# Mutating a minibinder against an archaeal ArnR1-like protein

Covering exposed aromatic rings is a problem of shape, and meeting the polar groups around them is a problem of charge and hydrogen bonding. This site on an archaeal ArnR1-like winged helix-turn-helix domain-containing protein poses both, with phenylalanine, tyrosine and isoleucine lying among lysines and glutamates on a mostly helical surface. All structures and binding outcomes here are computed by a model, and none is measured.

Target sequence: MARVYKDYKVYCCFTLNRLVSELGIDLYQPGLEDKLDEILKGQPSISKEEIKHEIRSNHFMTSKVIEKLEEDGLVKVEKVEGKYGIKITKEGVLYVRKYNQFFMSIYREQIRDHYRFGGMPHWAREVEK

Starting binder, 77 residues: MTGREAAELFRTLLEVLKQQGREKEADVFLKELDAGAAAIGDDKKLKAYLEALAKRAEKVFKEAKKPFRVLIDLIRQ

In silico complex, binder last:
């Protein structure tokens, strides 16, 4: 679709926000940094297939997004019971906290288009007027 | 944030504006951004350059005032 922008970075934004959403936290709470080690111990592992579904892309693009985020230290890939799962790192959560308002403000149209019919996730509600 | 990080965020915003139909204006700022990033090694001086450039861009891209304001606030941190 012409309005779903090909900027690779927007898929990284969707992925990080999906992973943060699994934590069930107030991202802007005071003292979050001191609590993250414990919060992340309970983090569920998210499959490549779940990320592929979130970004609505193919296996190649999904792998590319995961590899980039892991290279940047924002996620980690772990083997759990013979299957690969993706988890956000402490650095990834703090990255989202620091920059997410900027990304929401610049990717507004792409986010609205992406979730137009599938329901807007809570983390994306800021782009609704 | 470092000046390099700020430059990358600024570039990202300008690329979005370029694709939203502001190609000529965005290209001017991209050229100035790249020139400053290549010429200015000092982190503090680069951030000052980028803040000044972002304030000028905010006035040119009135439809993107919010993201430029967010960017400027991040640079100041």
């Amino acid at each position: 679709m012409a309005r779903v922008y090909k900027d690779y970075k927007v898929y990284c934004c969707f992925t990080l926000n999906r992973l943060v959403s699994e934590l069930g936290i107030d991202l802007y709470q005071p003292g979050l940094e001191d609590k993250l080690d414990e919060i992340l111990k309970g983090q569920p592992s998210i499959s490549k297939e779940e990320i592929k579904h979130e970004i609505r892309s193919n296996h190649f693009m999904t792998s590319k997004v995961i590899e980039k985020l892991e290279e940047d230290g924002l996620v980690k890939v772990e083997k759990v019971e013979g299957k690969y799962g993706i988890k956000i790192t402490k650095e990834g959560v703090l990255y989202v906290r620091k920059y997410n308002q900027f990304f929401m403000s610049i990717y507004r149209e792409q986010i609205r288009d992406h979730y137009r019919f599938g329901g807007m996730p809570h983390w994306a509600r800021e782009v609704e007027k | 944030m470092t000046g390099r990080e700020a430059a990358e965020l600024f570039r990202t915003l300008l690329e979005v504006l370029k694709q939203q139909g502001r190609e000529k204006e965005a290209d001017v700022f991209l050229k100035e951004l790249d020139a400053g990033a290549a010429a200015i090694g000092d982190d503090k001086k680069l951030k000052a350059y980028l803040e000044a450039l972002a304030k000028r861009a905010e006035k040119v891209f009135k439809e993107a005032k919010k993201p430029f304001r967010v960017l400027i606030d991040l640079i100041r941190q």

Each mutant is made from the incumbent, the best design so far, and compared with it.

## p.Glu15Asp

Binder Glu15, in helix 1, has no stable contact with the target. Shortening it to aspartate is predicted to be harmless but brings no gain, so the starting design remains the incumbent. Asp15 also lacks a steady partner, which probably explains why losing a methylene matters so little.

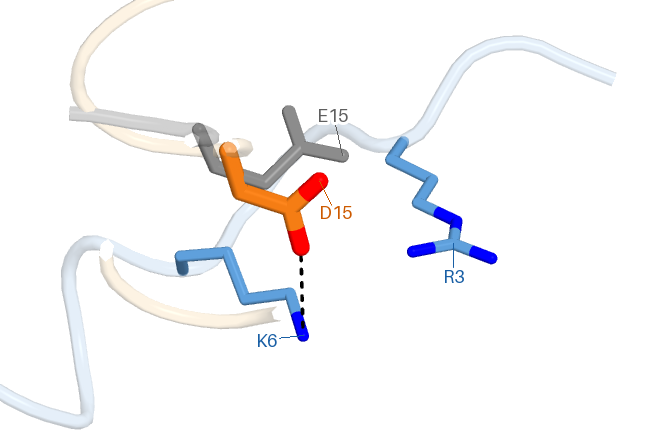
The p.Glu15Asp site, with the old side chain in gray, the new one in orange, and target Arg3 and Lys6 in blue. These views use one predicted model apiece and draw its polar contacts as dashes; the discussion ignores those that don't recur across predictions.

## p.Glu5Arg

This mutation reverses the charge of binder Glu5, a helix 1 residue that grazes target Tyr99. The mutant is less likely to bind, by the model, and is set aside. The binder adopts a different pose, with Arg5 hydrogen-bonded to the backbone of target Ser105. The long cationic side chain may favor an arrangement that suits the rest of the interface less well.

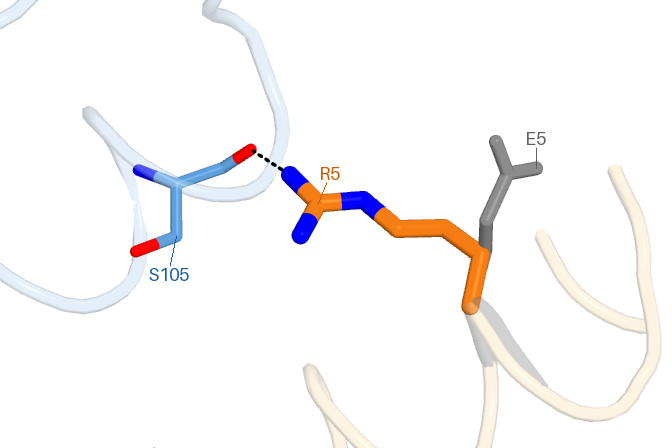
The p.Glu5Arg site beside target Ser105, with the old binder laid onto the new pose.

## p.Leu9Val

Binder Leu9, in helix 1, rests against target Tyr99, Phe102 and Phe103. Valine in its place is predicted to diminish binding sharply, and the model cannot place the mutant reliably. Valine is shorter and branches next to the backbone, so it probably fails to reach into the aromatic cluster. It is also less suited to a helix.

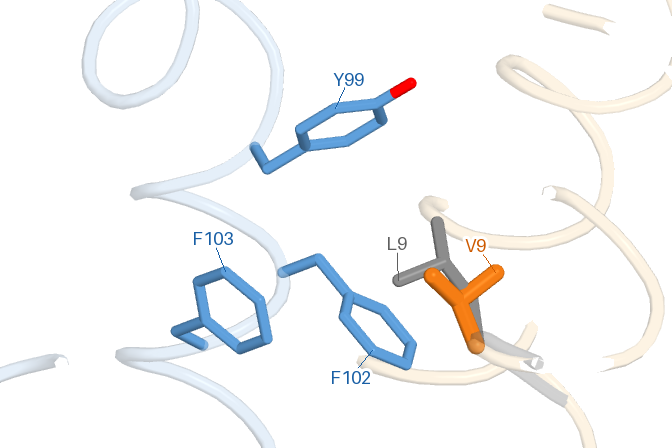
The p.Leu9Val mutant laid onto the earlier pose, with target Tyr99, Phe102 and Phe103.

## p.Met1Tyr + p.Leu9Val

The same valine is paired with tyrosine in place of binder Met1, a loop residue lying against target Tyr99. The pair comes out far behind in the prediction. Again no trustworthy pose emerges. Since p.Leu9Val alone behaves this way, the result shows only that Tyr1 does not rescue it.

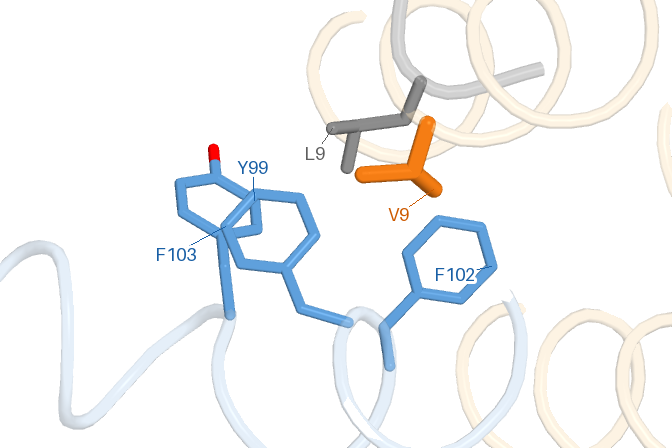
The p.Leu9Val site in the double mutant, with target Tyr99, Phe102 and Phe103.

## p.Met1Arg + p.Gln20Glu

Two neutral binder residues become charged: Met1, which leans on target Tyr99, and Gln20 of helix 1, which brushes target Glu109. The combination is expected to reduce affinity and is dropped. Neither new side chain holds a contact, although binder Glu5 gains a salt bridge to target Lys98 and binder Thr12 packs against target Lys9. Lost packing at position 1 and repulsion between Glu20 and target Glu109 are both plausible causes, and this mutant cannot separate them.

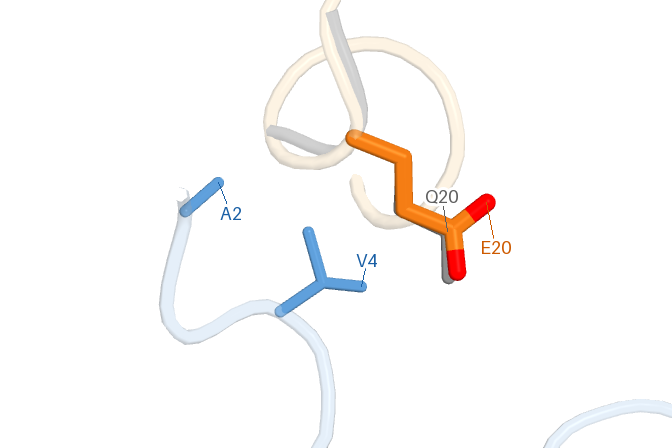
The p.Gln20Glu site near target Ala2 and Val4, with the old binder laid onto the new pose.

## p.Gln20Lys + p.Leu71Ser

Binder Gln20, just within reach of target Glu109, becomes lysine, while binder Leu71, which meets target Phe102 from helix 4, becomes serine. Together they are predicted to be harmful, leaving the incumbent unchanged. Lys20 only grazes Glu109, Ser71 hardly reaches Phe102, and binder Leu9 loses target Phe103. A small hydroxyl group probably covers an aromatic ring poorly, though the pair alone cannot show which mutation is responsible.

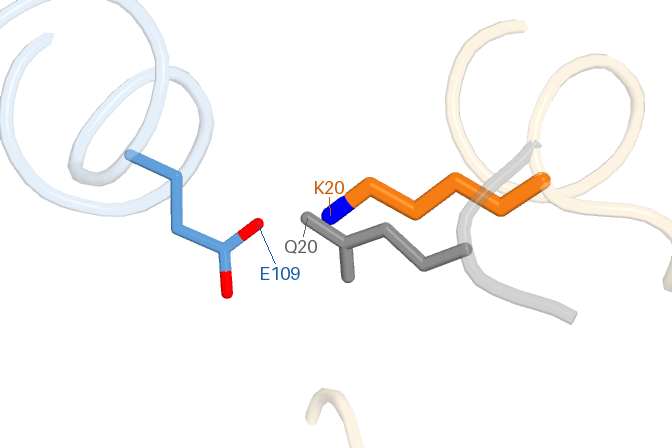
The p.Gln20Lys site in the double mutant, with target Glu109.

## p.Gln19Leu

Binder Gln19, in helix 1, lies against target Tyr5, a loop residue. With leucine there, the mutant comes out about level in the prediction and is not carried forward. Leu19 meets the same ring, suggesting that this contact needs neither the amide nor extra hydrophobicity.

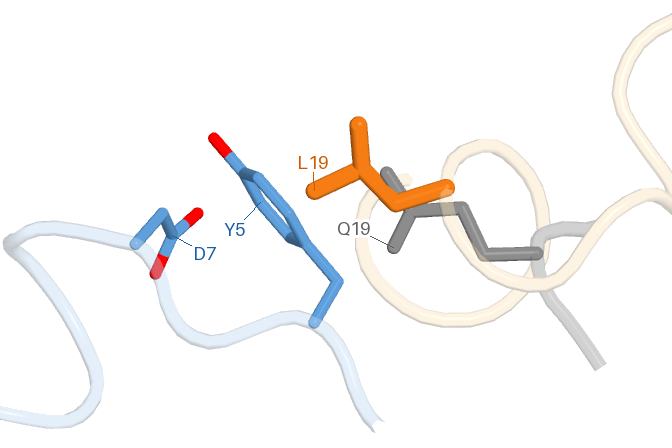
The p.Gln19Leu site, with target Tyr5 and Asp7.

## p.Pro67His

Histidine replaces binder Pro67, which sits in helix 4 against target Ser105 and Ile106. The change is predicted to diminish binding. His67 keeps both contacts and adds a hydrogen bond to Ser105. Binder Glu5 also gains a salt bridge to target Lys98, plus packing and a hydrogen bond with target Tyr99, but binder Leu74 loses Tyr99. The larger ring may shift helix 4, at a cost that the added polar contacts do not repay.

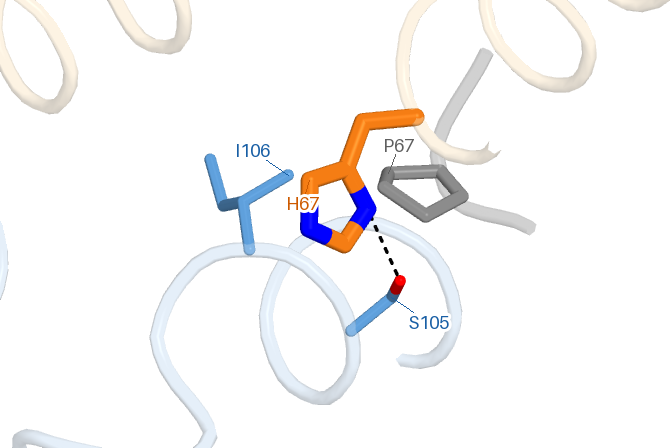
The p.Pro67His site, with target Ser105 and Ile106.

## p.Lys31Arg

Binder Lys31 lies in helix 2 and makes no lasting contact with the target. Arginine is expected to leave affinity about unchanged, so the starting design stays. Arg31 does not engage the target either, and a swap that preserves charge away from the interface presumably has little to act on.

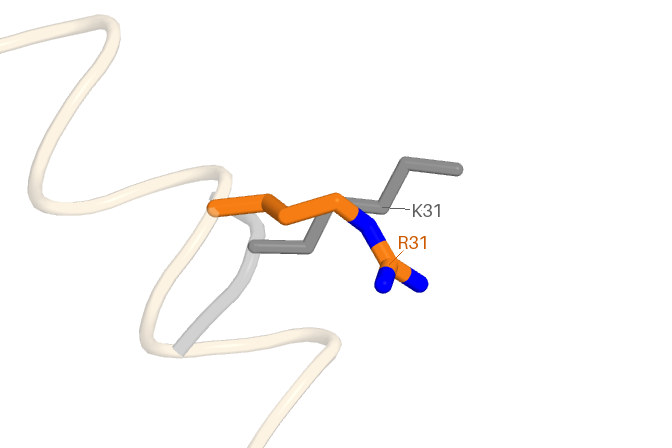
The p.Lys31Arg site, with no target residue close enough to be drawn.

## p.Met1Trp + p.Glu15Ile

Tryptophan replaces binder Met1, a neighbor of target Tyr99, and isoleucine replaces the unpartnered binder Glu15. This mutant comes out behind in the prediction. It has no dependable pose, so contacts cannot explain the result. The bulky indole and the loss of a helix-friendly charged residue are both candidates.

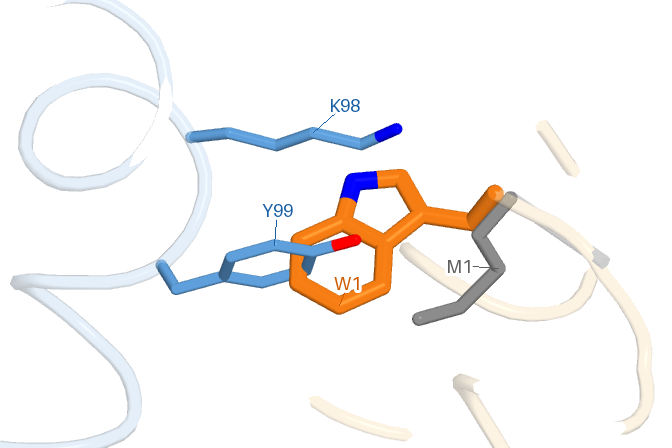
The p.Met1Trp site with target Lys98 and Tyr99, the mutant laid onto the earlier pose.

## p.Gln20Lys

Lysine now replaces binder Gln20, in glancing contact with target Glu109, as a single mutation. It is predicted to boost binding, and the mutant becomes the incumbent. Lys20 forms a salt bridge with Glu109, and binder Glu5 gains a hydrogen bond to target Tyr99. Charge complementarity is the likely reason. The comparison also points to Ser71 as the liability in the earlier pair.

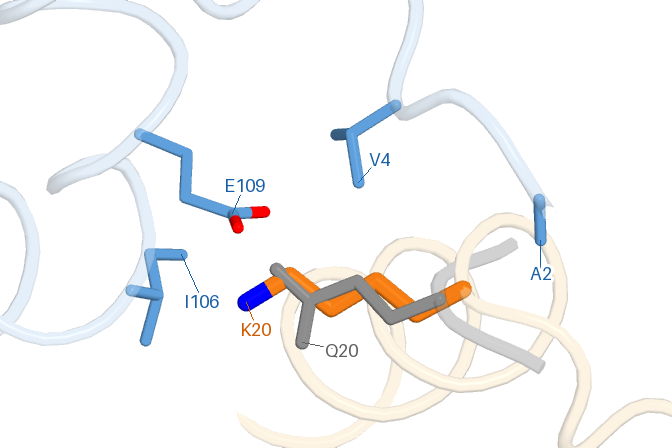
The p.Gln20Lys site, with target Ala2, Val4, Ile106 and Glu109.

## p.Leu9Val on the Lys20 background

With Lys20 in place, valine again replaces binder Leu9 among target Tyr99, Phe102 and Phe103. The mutant is far less likely to bind, by the model, and its placement is once more uncertain. An available salt bridge apparently cannot make up for poor packing in the aromatic cluster.

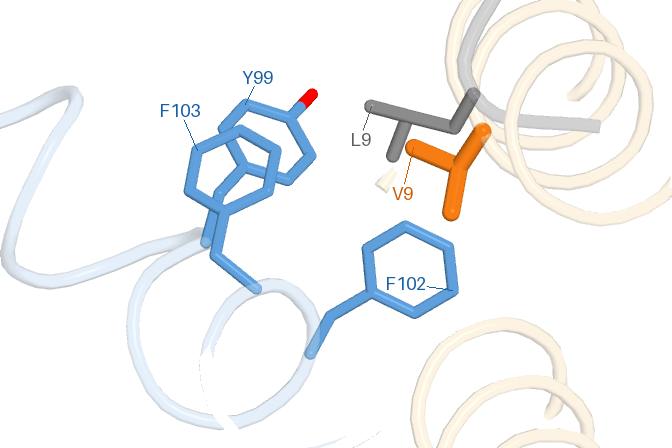
The p.Leu9Val site, with target Tyr99, Phe102 and Phe103.

## p.Met1Pro

Binder Met1, resting on target Tyr99, becomes proline. This is expected to enhance affinity, and Pro1 joins Lys20 in the incumbent. The proline contacts both Lys98 and Tyr99 of the target. Elsewhere, binder Leu74 reaches target Phe102, and binder Glu15 takes over from binder Glu8 in a salt bridge with target Lys9. A compact, rigid ring may settle here at a lower entropic cost than flexible methionine.

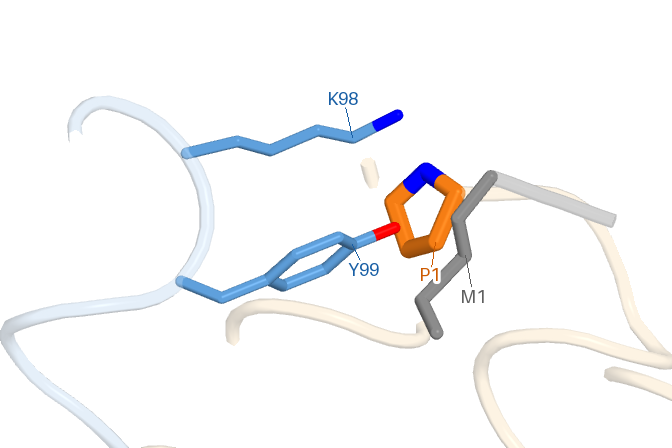
The p.Met1Pro site, with target Lys98 and Tyr99.

## p.Leu9Asn

Asparagine puts a polar amide where binder Leu9 meets target Tyr99, Phe102 and Phe103. It is predicted to be very harmful, and leucine stays. Asn9 still touches Tyr99 and Phe102 but misses Phe103, while target Lys9 trades its salt bridge with binder Glu15 for a hydrogen bond with binder Thr12. Burying an amide among rings probably strips away its water without compensation. Taken with valine, this suggests that the position needs both reach and nonpolar character.

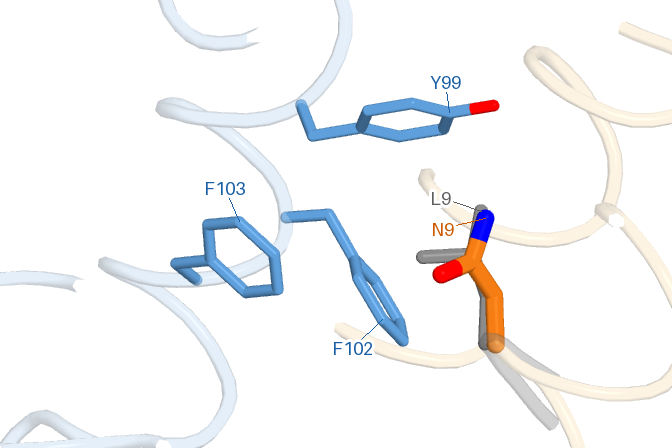
The p.Leu9Asn site, with target Tyr99, Phe102 and Phe103.

## p.Val70Phe

Binder Val70, which touches target Phe102 from helix 4, grows to phenylalanine. Predicted binding hardly changes, and the incumbent holds. Phe70 spreads across target Gln101, Phe102 and Ser105, and binder Thr12 hydrogen-bonds to target Lys9. However, binder Pro1 loses target Lys98, binder Glu5 its hydrogen bond to target Tyr99, and binder Glu15 its salt bridge to target Lys9. The gains and losses may roughly cancel.

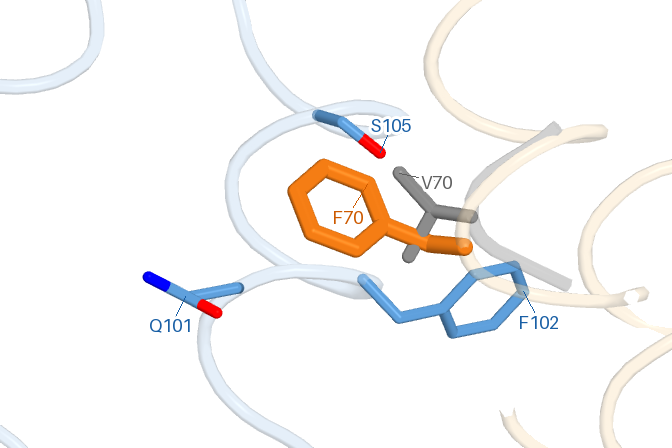
The p.Val70Phe site, with target Gln101, Phe102 and Ser105.

## p.Leu13Ala + p.Val70Ile

Binder Leu13, in helix 1 against target Phe102 and Ile106, shrinks to alanine, while binder Val70, also against Phe102, grows to isoleucine. The pair comes out ahead in the prediction, and both are carried forward. Each new residue keeps its predecessor's partners. Binder Pro67 gains Phe102 as binder Leu74 loses it, and binder Lys66 settles on target Ser105, no longer close to the like charge of target Arg108. Redistributing bulk between the helices may seat Phe102 better, but neither mutation can be credited alone.

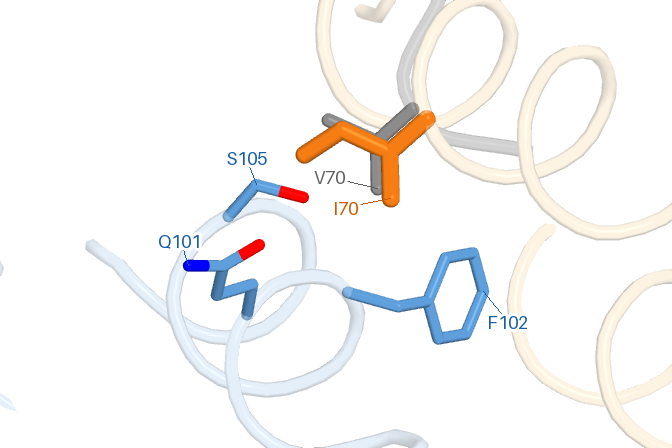
The p.Val70Ile site in the double mutant, with target Gln101, Phe102 and Ser105.

## p.Ala13Ile

Binder Ala13, in contact with target Phe102 and Ile106, becomes isoleucine. The mutation is expected to reduce affinity greatly and is not kept. Ile13 retains only Phe102, and the losses spread: binder Pro1, Leu9 and Glu15 part from target Lys98, Phe103 and Lys9, respectively. Because leucine was accommodated here earlier, size may not be the whole explanation. Branching next to the backbone, with binder Ile70 now present, probably wedges helix 1 out of position.

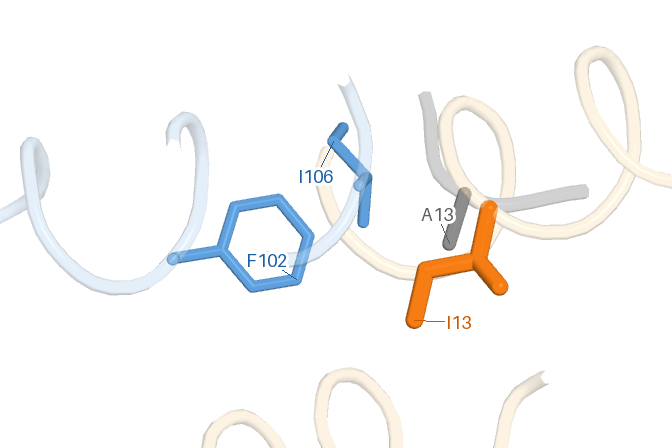
The p.Ala13Ile site, with target Phe102 and Ile106.

## p.Leu71Ser

Serine replaces binder Leu71 against target Phe102, this time with no accompanying mutation. The mutant is less likely to bind, by the model, so leucine is retained. Ser71 makes only marginal contact with the ring, and binder Leu9 loses target Phe103, just as in the earlier pair. The repeated pattern suggests that Leu71 both covers Phe102 and supports the packing of helix 1.

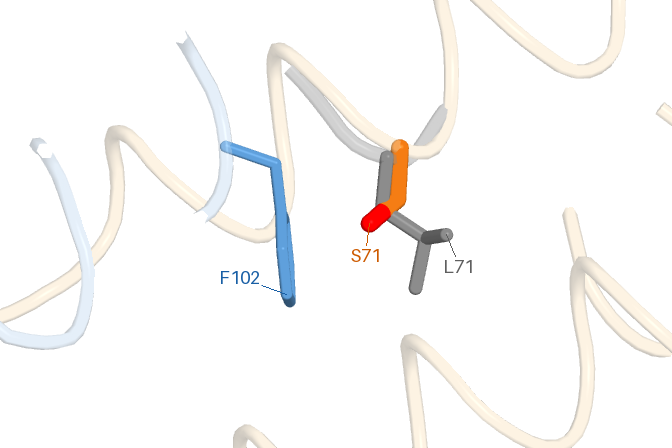
The p.Leu71Ser site, with target Phe102.

## p.Met1Pro + p.Leu13Ala + p.Gln20Lys + p.Val70Ile

The best design of the series carries these four mutations and comes out far ahead of the start in the prediction, with a confidently modelled interface.

Final sequence: PTGREAAELFRTALEVLKQKGREKEADVFLKELDAGAAAIGDDKKLKAYLEALAKRAEKVFKEAKKPFRILIDLIRQ

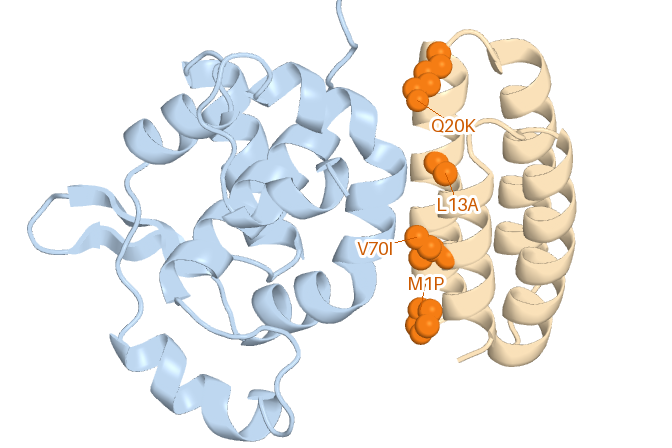
The whole final complex, with the target in pale blue, the binder in pale orange, and side chains that differ from the start as orange spheres.

## What this target wants from a binder

The predictions favor a closely fitted nonpolar face, built from binder helices 1 and 4, over target Tyr99, Phe102, Phe103 and Ile106. At its center they favor leucine at binder position 9, reaching all three rings, and leucine at 71, covering Phe102. Alanine at 13 with isoleucine at 70 is the preferred pairing, and proline is preferred to histidine at 67. Binder Val16 and Leu74 extend this face, though neither is varied here.

At the edges, the model favors a compact proline at binder position 1, against target Lys98 and Tyr99, and a positive lysine at 20, opposite target Glu109. Binder Glu5 and Glu15 supply polar links to target Tyr99 and Lys9. Binder positions 19 and 31 tolerate the substitutions tried.

The predictions weigh most heavily against a shorter or polar residue at binder position 9 and beta-branched bulk at 13. They also disfavor serine at 71 and charge reversal at 5. An added contact brings no predicted gain at 67 or 70 when histidine or phenylalanine unsettles packing elsewhere, so the fit of the whole face appears to matter more than the reach of any single side chain.